Interviewer: Which surface of the target, iron superoxide dismutase, does this nanobody cover?

Designer: It spans several helices, a strand and neighbouring loops, where aromatic side chains lie among histidines and other polar groups. All structures and binding changes here come from computational predictions, not measurements.

Interviewer: The target sequence is: MSFELPALPYAKDALAPHISAETIEYHYGKHHQTYVTNLNNLIKGTAFEGKSLEEIIRSSEGGVFNNAAQVWNHTFYWNCLAPNAGGEPTGKVAEAIAASFGSFADFKAQFTDAAIKNFGSGWTWLVKNSDGKLAIVSTSNAGTPLTTDATPLLTVDVWEHAYYIDYRNARPGYLEHFWALVNWEFVAKNLAA

The starting binder is: EVQLLESGGGLVQPGGSLRLSCAASGFTISDFSMYWVRQAPGKGPEWVSTIEDVGGFTYYADSVKGRFTISRDNSKNTLYLQMNSLRAEDTAVYYCAKNGESKGLSSDYYRGQGTLVTVSS

Computed backbone of the complex, before any changes:
């Protein structure tokens, strides 16, 4: 049994002008696809063959972990974005953010700062801890909350391939545009789960 | 234990070339994105280049694009930076770096002791 590249939730040009179609062609079509291909090759003939993606992530190391986690992280990331989205959260998401960070504005500033300061290639996450409180965490490389008790709610990809075509090394510019794309409905779904 | 050992620095005239090496031990270089970072005297660290763990994708700061080339030899567990058309503003200590362990919630990184590149006539 092999994993497949999932369909994008939207057209390749739907996130423009914030994320270009060219970025999606490479990020989704080359980078995400390569992680899928590598994962399938690495697990063939091993005890991981036939396990779910999440089982592999939680029980593997090295290249198997890196490729499996990146497959999962990227699928999650595409669902964190949507055309005609952004703005501010409402309902339970807004309440939880206010309870944990004081306000959406404070959360946004802290999340943006954490993402800008996350050295090198990695991810920055909004998570719900096992005690119900929300937190901002950053991971390096393929790191993912799936190896912890925390529930991922939102992520931003800060690997250079996420923004280099559109923003070069200007990660702050990429983050400014990220907020226009946040799919708060997906965040609400993750919070309710 | 993770070790990164940079070498190949030195004094070179403007327009010259140098090749930096970073011998890695304690981990498999192909499992991580690898980076070159430089720090000029009295300045903060500056990202120079990245090579991804898979796919061979490379990225460069605008200040070095077209002049520098990042590469690696996975069989020797070694990262390289080929620096051509060097300028005075390239004078810095050059560090190779890797992110912290992928598993877990960490954003720490490792770097070596660096190798000094001085571009001066």
């Amino acid at each position: 049994m092999s994993f497949e590249l999932p369909a994008l939730p939207y057209a390749k040009d739907a996130l423009a002008p914030h994320i270009s179609a060219e970025t999606i062609e490479y990020h989704y079509g080359k980078h995400h696809q390569t992680y899928v291909t590598n994962l399938n090759n690495l697990i063939k003939g091993t005890a991981f063959e036939g396990k779910s993606l999440e089982e592999i992530i939680r029980s593997s190391e090295g290249g198997v972990f890196n490729n499996a986690a990146q497959v999962w992280n990227h699928t999650f990331y595409w669902n964190c974005l949507a055309p005609n989205a952004g703005g501010e959260p409402t309902g339970k998401v807004a309440e939880a953010i206010a309870a944990s960070f004081g306000s959406f504005a404070d959360f946004k500033a802290q999340f943006t700062d954490a993402a800008i300061k996350n050295f090198g290639s990695g991810w920055t996450w909004l998570v719900k801890n096992s005690d119900g409180k929300l937190a901002i965490v950053s991971t390096s490389n393929a790191g993912t909350p799936l190896t912890t008790d925390a529930t991922p709610l939102l992520t931003v990809d800060v690997w250079e391939h996420a923004y280099y075509i559109d923003y070069r090394n200007a990660r702050p510019g990429y983050l400014e545009h990220f907020w226009a794309l946040v799919n708060w409905e997906f965040v609400a779904k993750n919070l309710a789960a | 234990e993770v070790q990164l050992l940079e070498s190949g620095g030195g004094l070179v005239q403007p327009g010259g070339s140098l090749r930096l090496s970073c011998a890695a031990s304690g981990f498999t270089i192909s499992d991580f994105s690898m980076y070159w970072v430089r720090q000029a005297p009295g300045k903060g660290p500056e990202w120079v280049s990245t090579i991804e763990d898979v796919g061979g994708f490379t990225y460069y700061a605008d200040s070095v694009k077209g002049r520098f080339t990042i590469s690696r030899d996975n069989s020797k567990n070694t990262l390289y930076l080929q620096m051509n058309s060097l300028r005075a503003e390239d004078t810095a200590v050059y560090y190779c770096a890797k992110n912290g362990e992928s598993k877990g919630l960490s954003s720490d990184y490792y770097r070596g002791q660096g190798t000094l590149v001085t571009v001066s006539s």

Numbering runs sequentially along each chain, without an antibody scheme. With this binder as the reference, what do F57→S and Y59→H in CDR2 do?

Designer: They are predicted to be damaging. F57 rests against target H31, which serine hardly reaches. H59 keeps the tyrosine's contacts with target E160 and Y164 but loses H161. Larger rings probably cover this patch better.

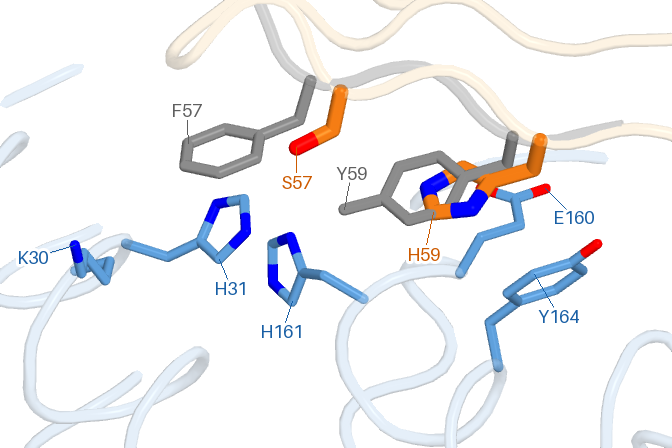
Y59→H and F57→S near target H31, E160, H161 and Y164, with old side chains gray, new ones orange and target residues blue. Throughout, dashed lines are the polar contacts of just the one model drawn; only those that persist from model to model count as bonds in the text.

Interviewer: What about F32→Y and S33→T in CDR1?

Designer: That pair is predicted to be tolerated, with no gain, so the reference stays. Either ring at 32 only grazes target N141, and threonine, like serine, sits against target W159.

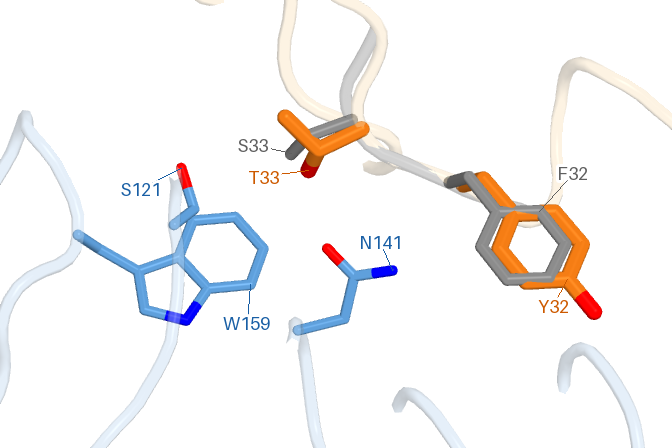
S33→T and F32→Y near target S121, N141 and W159.

Interviewer: And S33→T with E52→T in CDR2 and S107→T in CDR3?

Designer: The prediction is severely damaging, with no reliable binding pose. In the reference, E52 hydrogen-bonds to target H31 and H161, while S107 makes little contact. Since T33 is tolerated in the previous variant, losing the glutamate is a plausible cause.

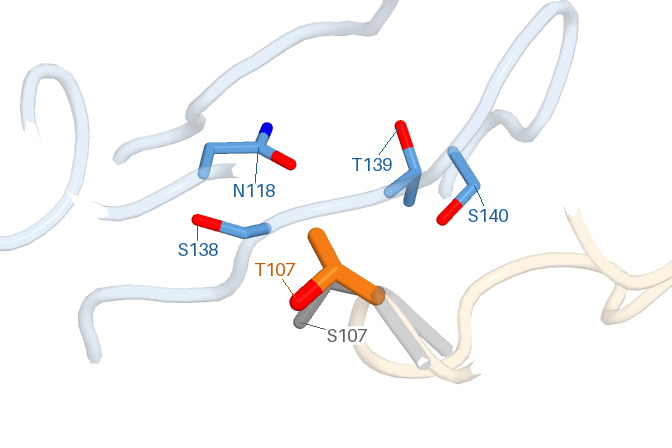
S107→T near target N118, S138, T139 and S140.

Interviewer: How does E52→V fare with G104→S in CDR3?

Designer: It too is predicted to be severely damaging. Valine cannot hydrogen-bond to the target histidines and finds no lasting contact, while position 104 remains marginal. That again suggests a need for glutamate's reach and polarity.

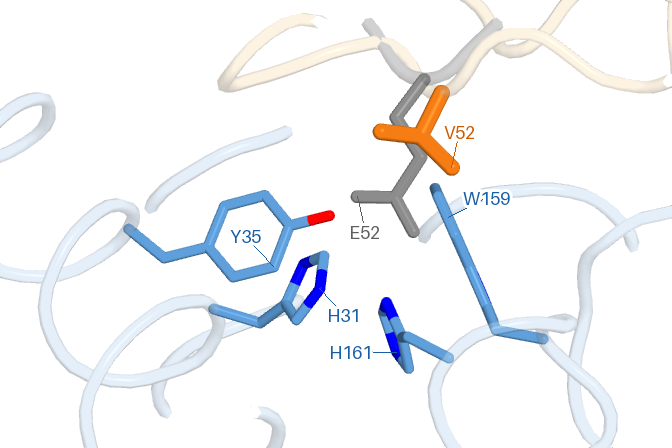
E52→V near target H31, Y35, W159 and H161.

Interviewer: What about N99→E and S107→T, both in CDR3?

Designer: They are predicted to be very damaging. N99 hydrogen-bonds to the backbone of target F119 and S121, whereas glutamate, lacking a side-chain donor, bonds to target N141. T107 gains contact with target S138 and T139, but binder T50 loses target E160, and binder A97 loses target F119.

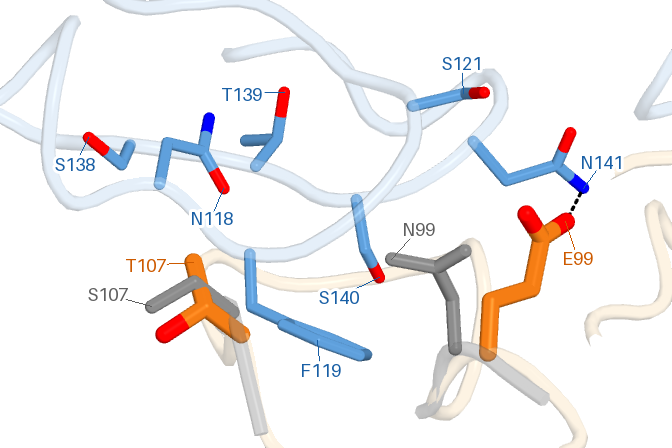
N99→E and S107→T near target F119, S121, S138, T139 and N141.

Interviewer: Suppose S33→Y comes with V54→A and F57→Y in CDR2?

Designer: This is predicted to be severely damaging, and no dependable pose emerges. Tyrosine may crowd target W159 where serine fits, and alanine offers less surface than valine to target T34 and Y35. The effect of Y57 cannot be separated.

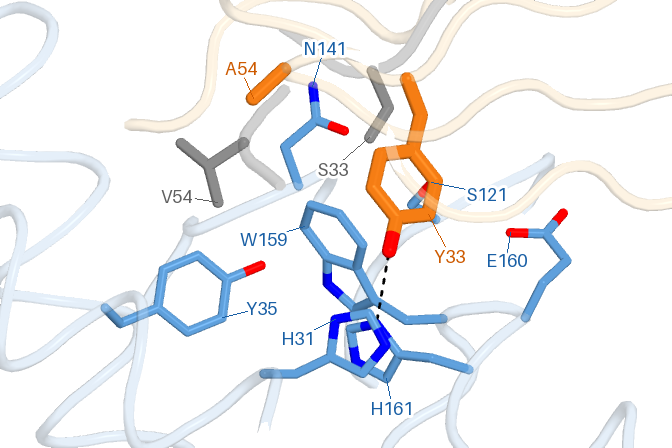
S33→Y and V54→A near target Y35, S121 and W159.

Interviewer: And D31→S in CDR1 with G104→H?

Designer: The variant is predicted to be tolerated, about level with the reference, which stays. Position 31 bonds to target N66 through its backbone, which serine preserves. H104 gives up only glancing contacts.

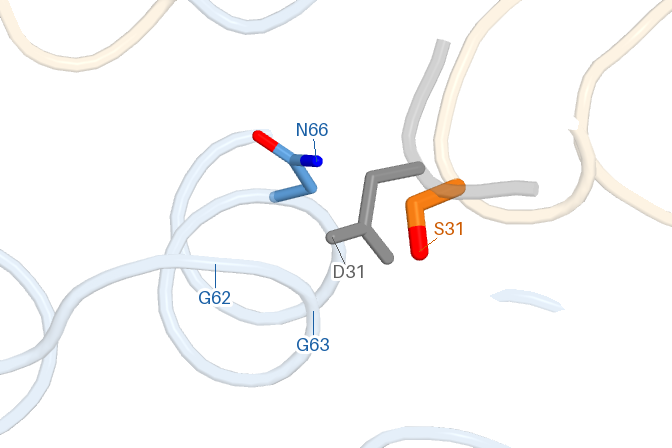
D31→S near target G62, G63 and N66.

Interviewer: What happens with D31→Y and Y35→P in CDR1?

Designer: Together they are predicted to be advantageous, and both enter the reference. Y31 keeps the backbone bond and lies against target G62 and G63, where glycines leave room for a ring. Replacing binder Y35 sacrifices packing on target F119 and G120 and bonds to S121, but binder S33 now bonds to that serine. Binder F32 and D53 also settle against target N141 and W159, respectively. Neither substitution can be credited alone.

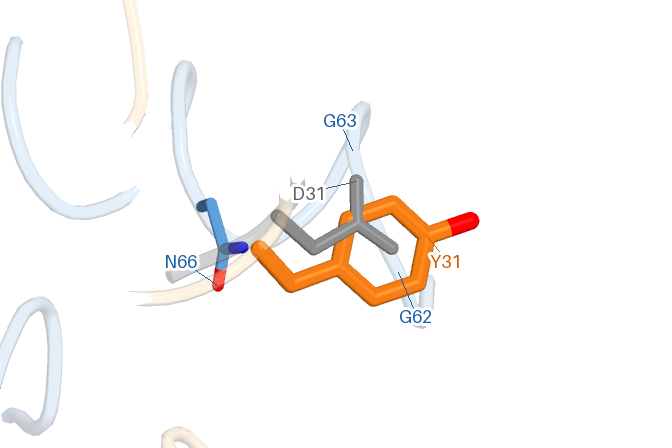
D31→Y near target G62, G63 and N66.

Interviewer: How about S102→G, S107→P and D108→K in CDR3?

Designer: This combination is predicted to be advantageous and becomes the reference. G102 gives up serine's contacts with target F65, N66 and G143, while P107 and K108 make little or no contact. However, binder G104 gains a backbone-to-backbone hydrogen bond with target S140. Flexible glycine and rigid proline may reshape the loop to meet that strand.

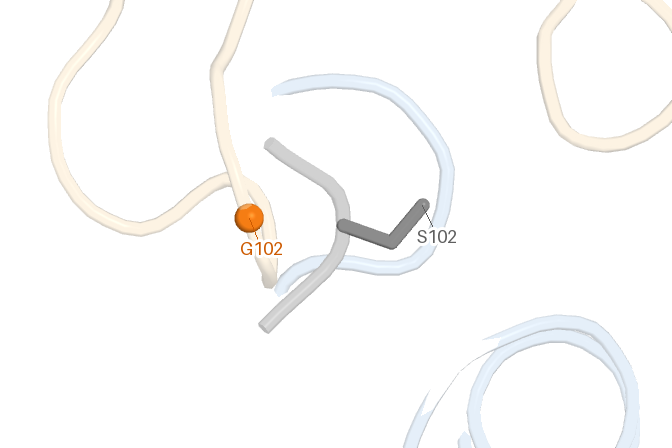
S102→G, with the old binder laid onto the new pose and no target residue close enough to draw.

Interviewer: What do S33→F and V54→S do?

Designer: They are predicted to be severely damaging, leaving no trustworthy pose. Phenylalanine cannot reproduce the S33 hydroxyl's bond to target S121 and may be too bulky. Serine at 54 removes a nonpolar partner for target T34 and Y35.

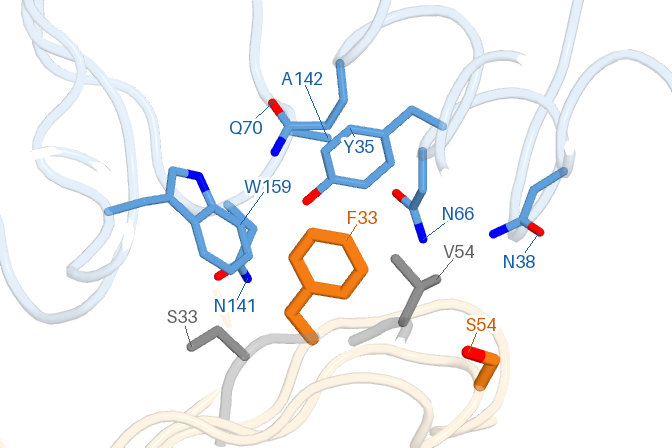
S33→F and V54→S near target Y35, N141 and W159.

Interviewer: And T50→K in CDR2 with G100→L in CDR3?

Designer: Very damaging, according to the prediction. Lysine replaces threonine's hydrogen bond and packing against target E160 with a salt bridge, and L100 finds no stable partner. Meanwhile binder Y31, W47 and E52 lose contacts with target G62, N169 and H31, respectively. The added bulk may disturb more than the charge pair repays.

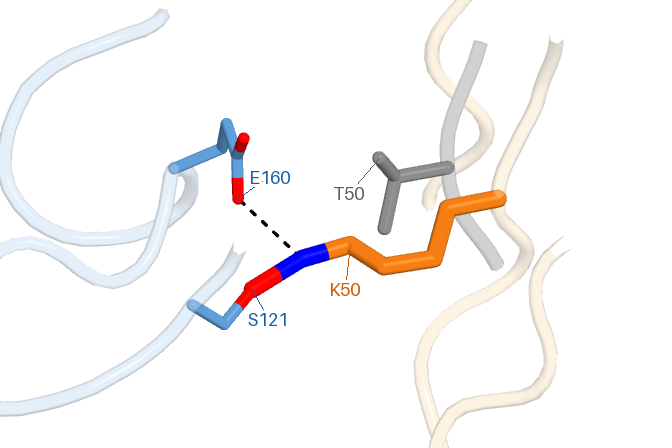
T50→K near target S121 and E160.

Interviewer: What about D53→E in CDR2 with G104→S?

Designer: The pair is predicted to be severely damaging. The longer acid still touches target W159 but loses aspartate's bond and packing with target Y35. S104 loses the backbone bond to target S140, so glycine may matter more now that this bond exists.

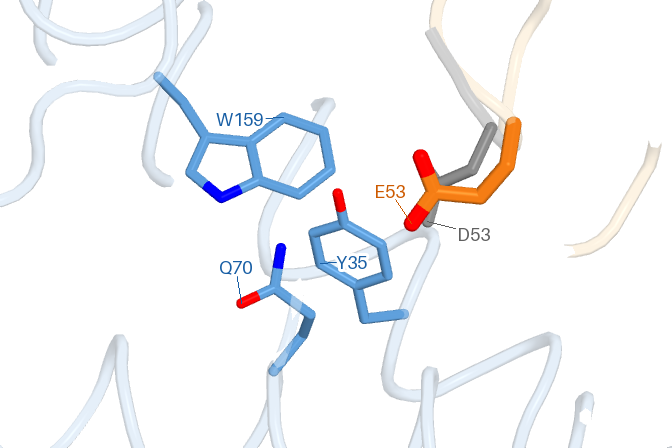
D53→E near target Y35, Q70 and W159.

Interviewer: How do N99→K and G104→N fare?

Designer: They are predicted to be highly damaging. Lysine still lies against target F119 and S140, but the N99 hydrogen bonds to those residues and N141 disappear, as does the G104 backbone bond. Packing alone apparently cannot replace this network.

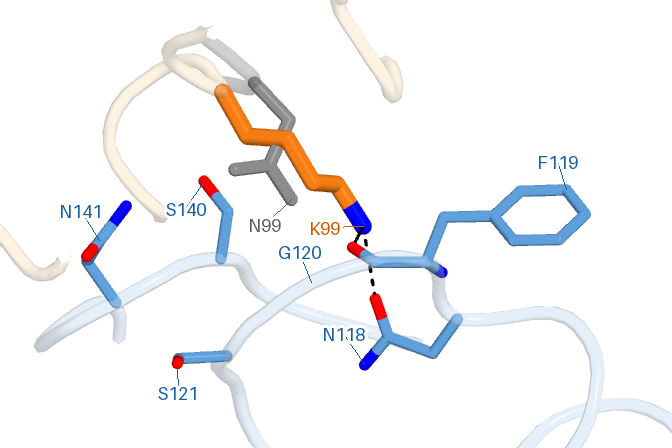
N99→K near target F119, S140 and N141.

Interviewer: What if Y31→D accompanies G100→A?

Designer: That is predicted to be damaging. Aspartate keeps the backbone bond to target N66 but leaves G62 and G63 uncovered. A100 makes no steady contact, and binder G104 loses its bond to target S140, so either substitution could be responsible.

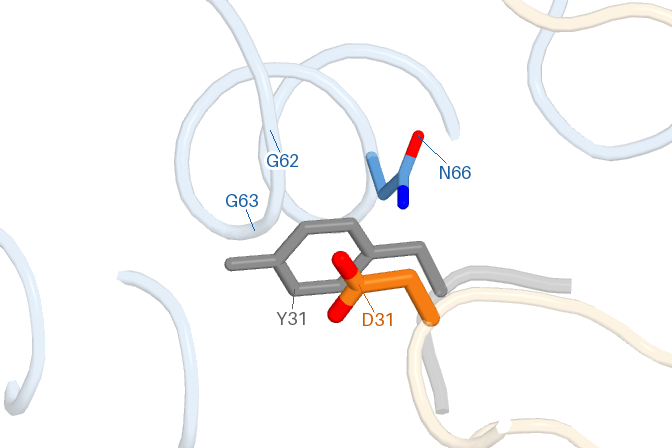
Y31→D near target G62, G63 and N66.

Interviewer: And T50→H with F57→Q?

Designer: Here the predicted effect is severely damaging. Histidine preserves the contacts with target E160, but glutamine scarcely reaches target H31, and binder G104 again loses its backbone bond. Lost aromatic packing and crowding at 50 may both contribute.

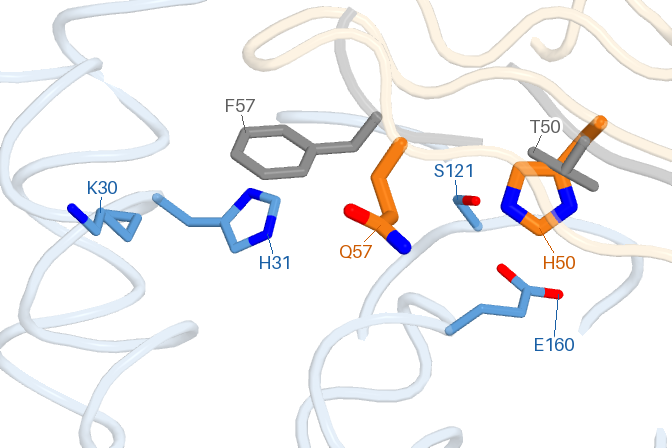
T50→H and F57→Q near target K30, H31, S121 and E160.

Interviewer: What about E52→Y with Y109→W in CDR3?

Designer: They are predicted to be severely damaging, without a credible pose. Tyrosine removes the carboxylate that bridges target H31 and H161, and tryptophan may fit poorly where Y109 meets target F119.

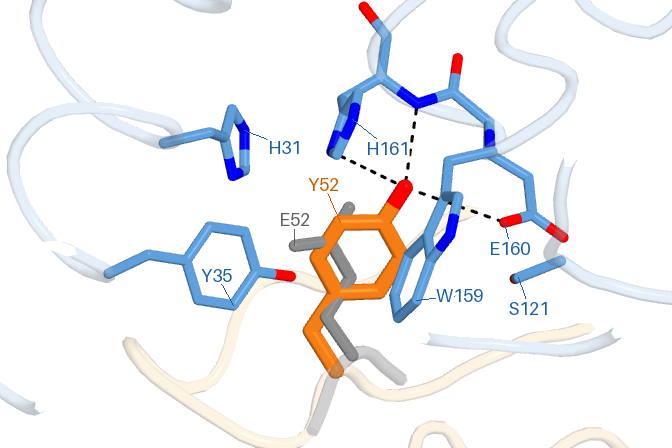
E52→Y near target H31, W159 and H161.

Interviewer: How about I29→L in CDR1 with P107→I?

Designer: This variant is predicted to be advantageous and becomes the reference. Isoleucine packs against target S138 and T139, where proline only skims the strand. Position 29 has no steady contact either way. Binder W47, F57 and K103 gain contacts with target Y164, K30 and I57, respectively, although binder D53 loses target Y35 and W159. The new packing plausibly helps, but its contribution is not isolated.

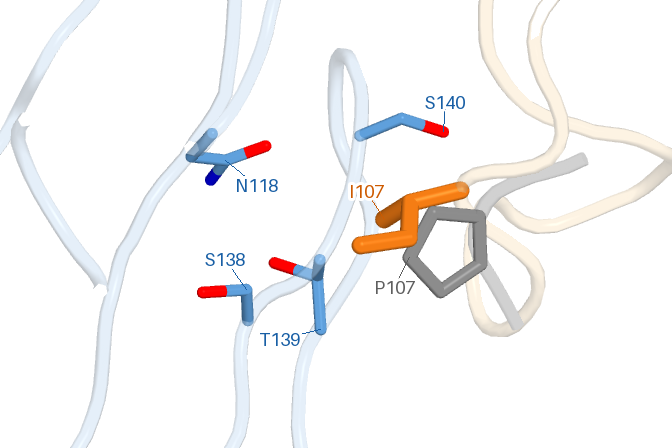
P107→I near target N118, S138, T139 and S140.

Interviewer: Which design comes out best overall?

Designer: That one, with a confidently modelled interface and far better predicted binding than the start. It carries I29→L, D31→Y, Y35→P, S102→G, S107→I and D108→K.

Its sequence is: EVQLLESGGGLVQPGGSLRLSCAASGFTLSYFSMPWVRQAPGKGPEWVSTIEDVGGFTYYADSVKGRFTISRDNSKNTLYLQMNSLRAEDTAVYYCAKNGEGKGLSIKYYRGQGTLVTVSS

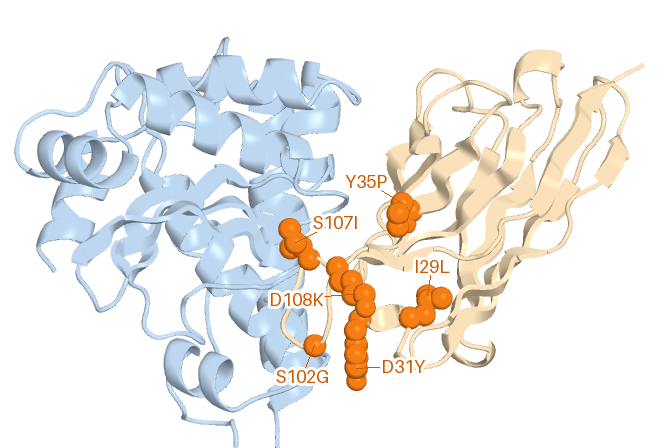
The final complex, with the target pale blue, the binder pale orange and side chains that differ from the start as orange spheres.

Interviewer: So what does this target want from a binder?

Designer: The predictions favor glutamate at 52 between target H31 and H161, compact threonine at 50 beside target E160, and aromatics at 57 and 59 over the same patch. They favor a small hydroxyl side chain at 33 against target W159, and asparagine at 99 bonding to the backbone of target F119. The best combination adds tyrosine at 31 over the target glycines, with glycine at 104 and isoleucine at 107 along the target strand.

Because substitutions come in groups, these preferences are inferences. The predictions argue against replacing E52, putting rings at 33, enlarging 50 or 100, charging 99, or disturbing the backbone bond between binder G104 and target S140 once it forms.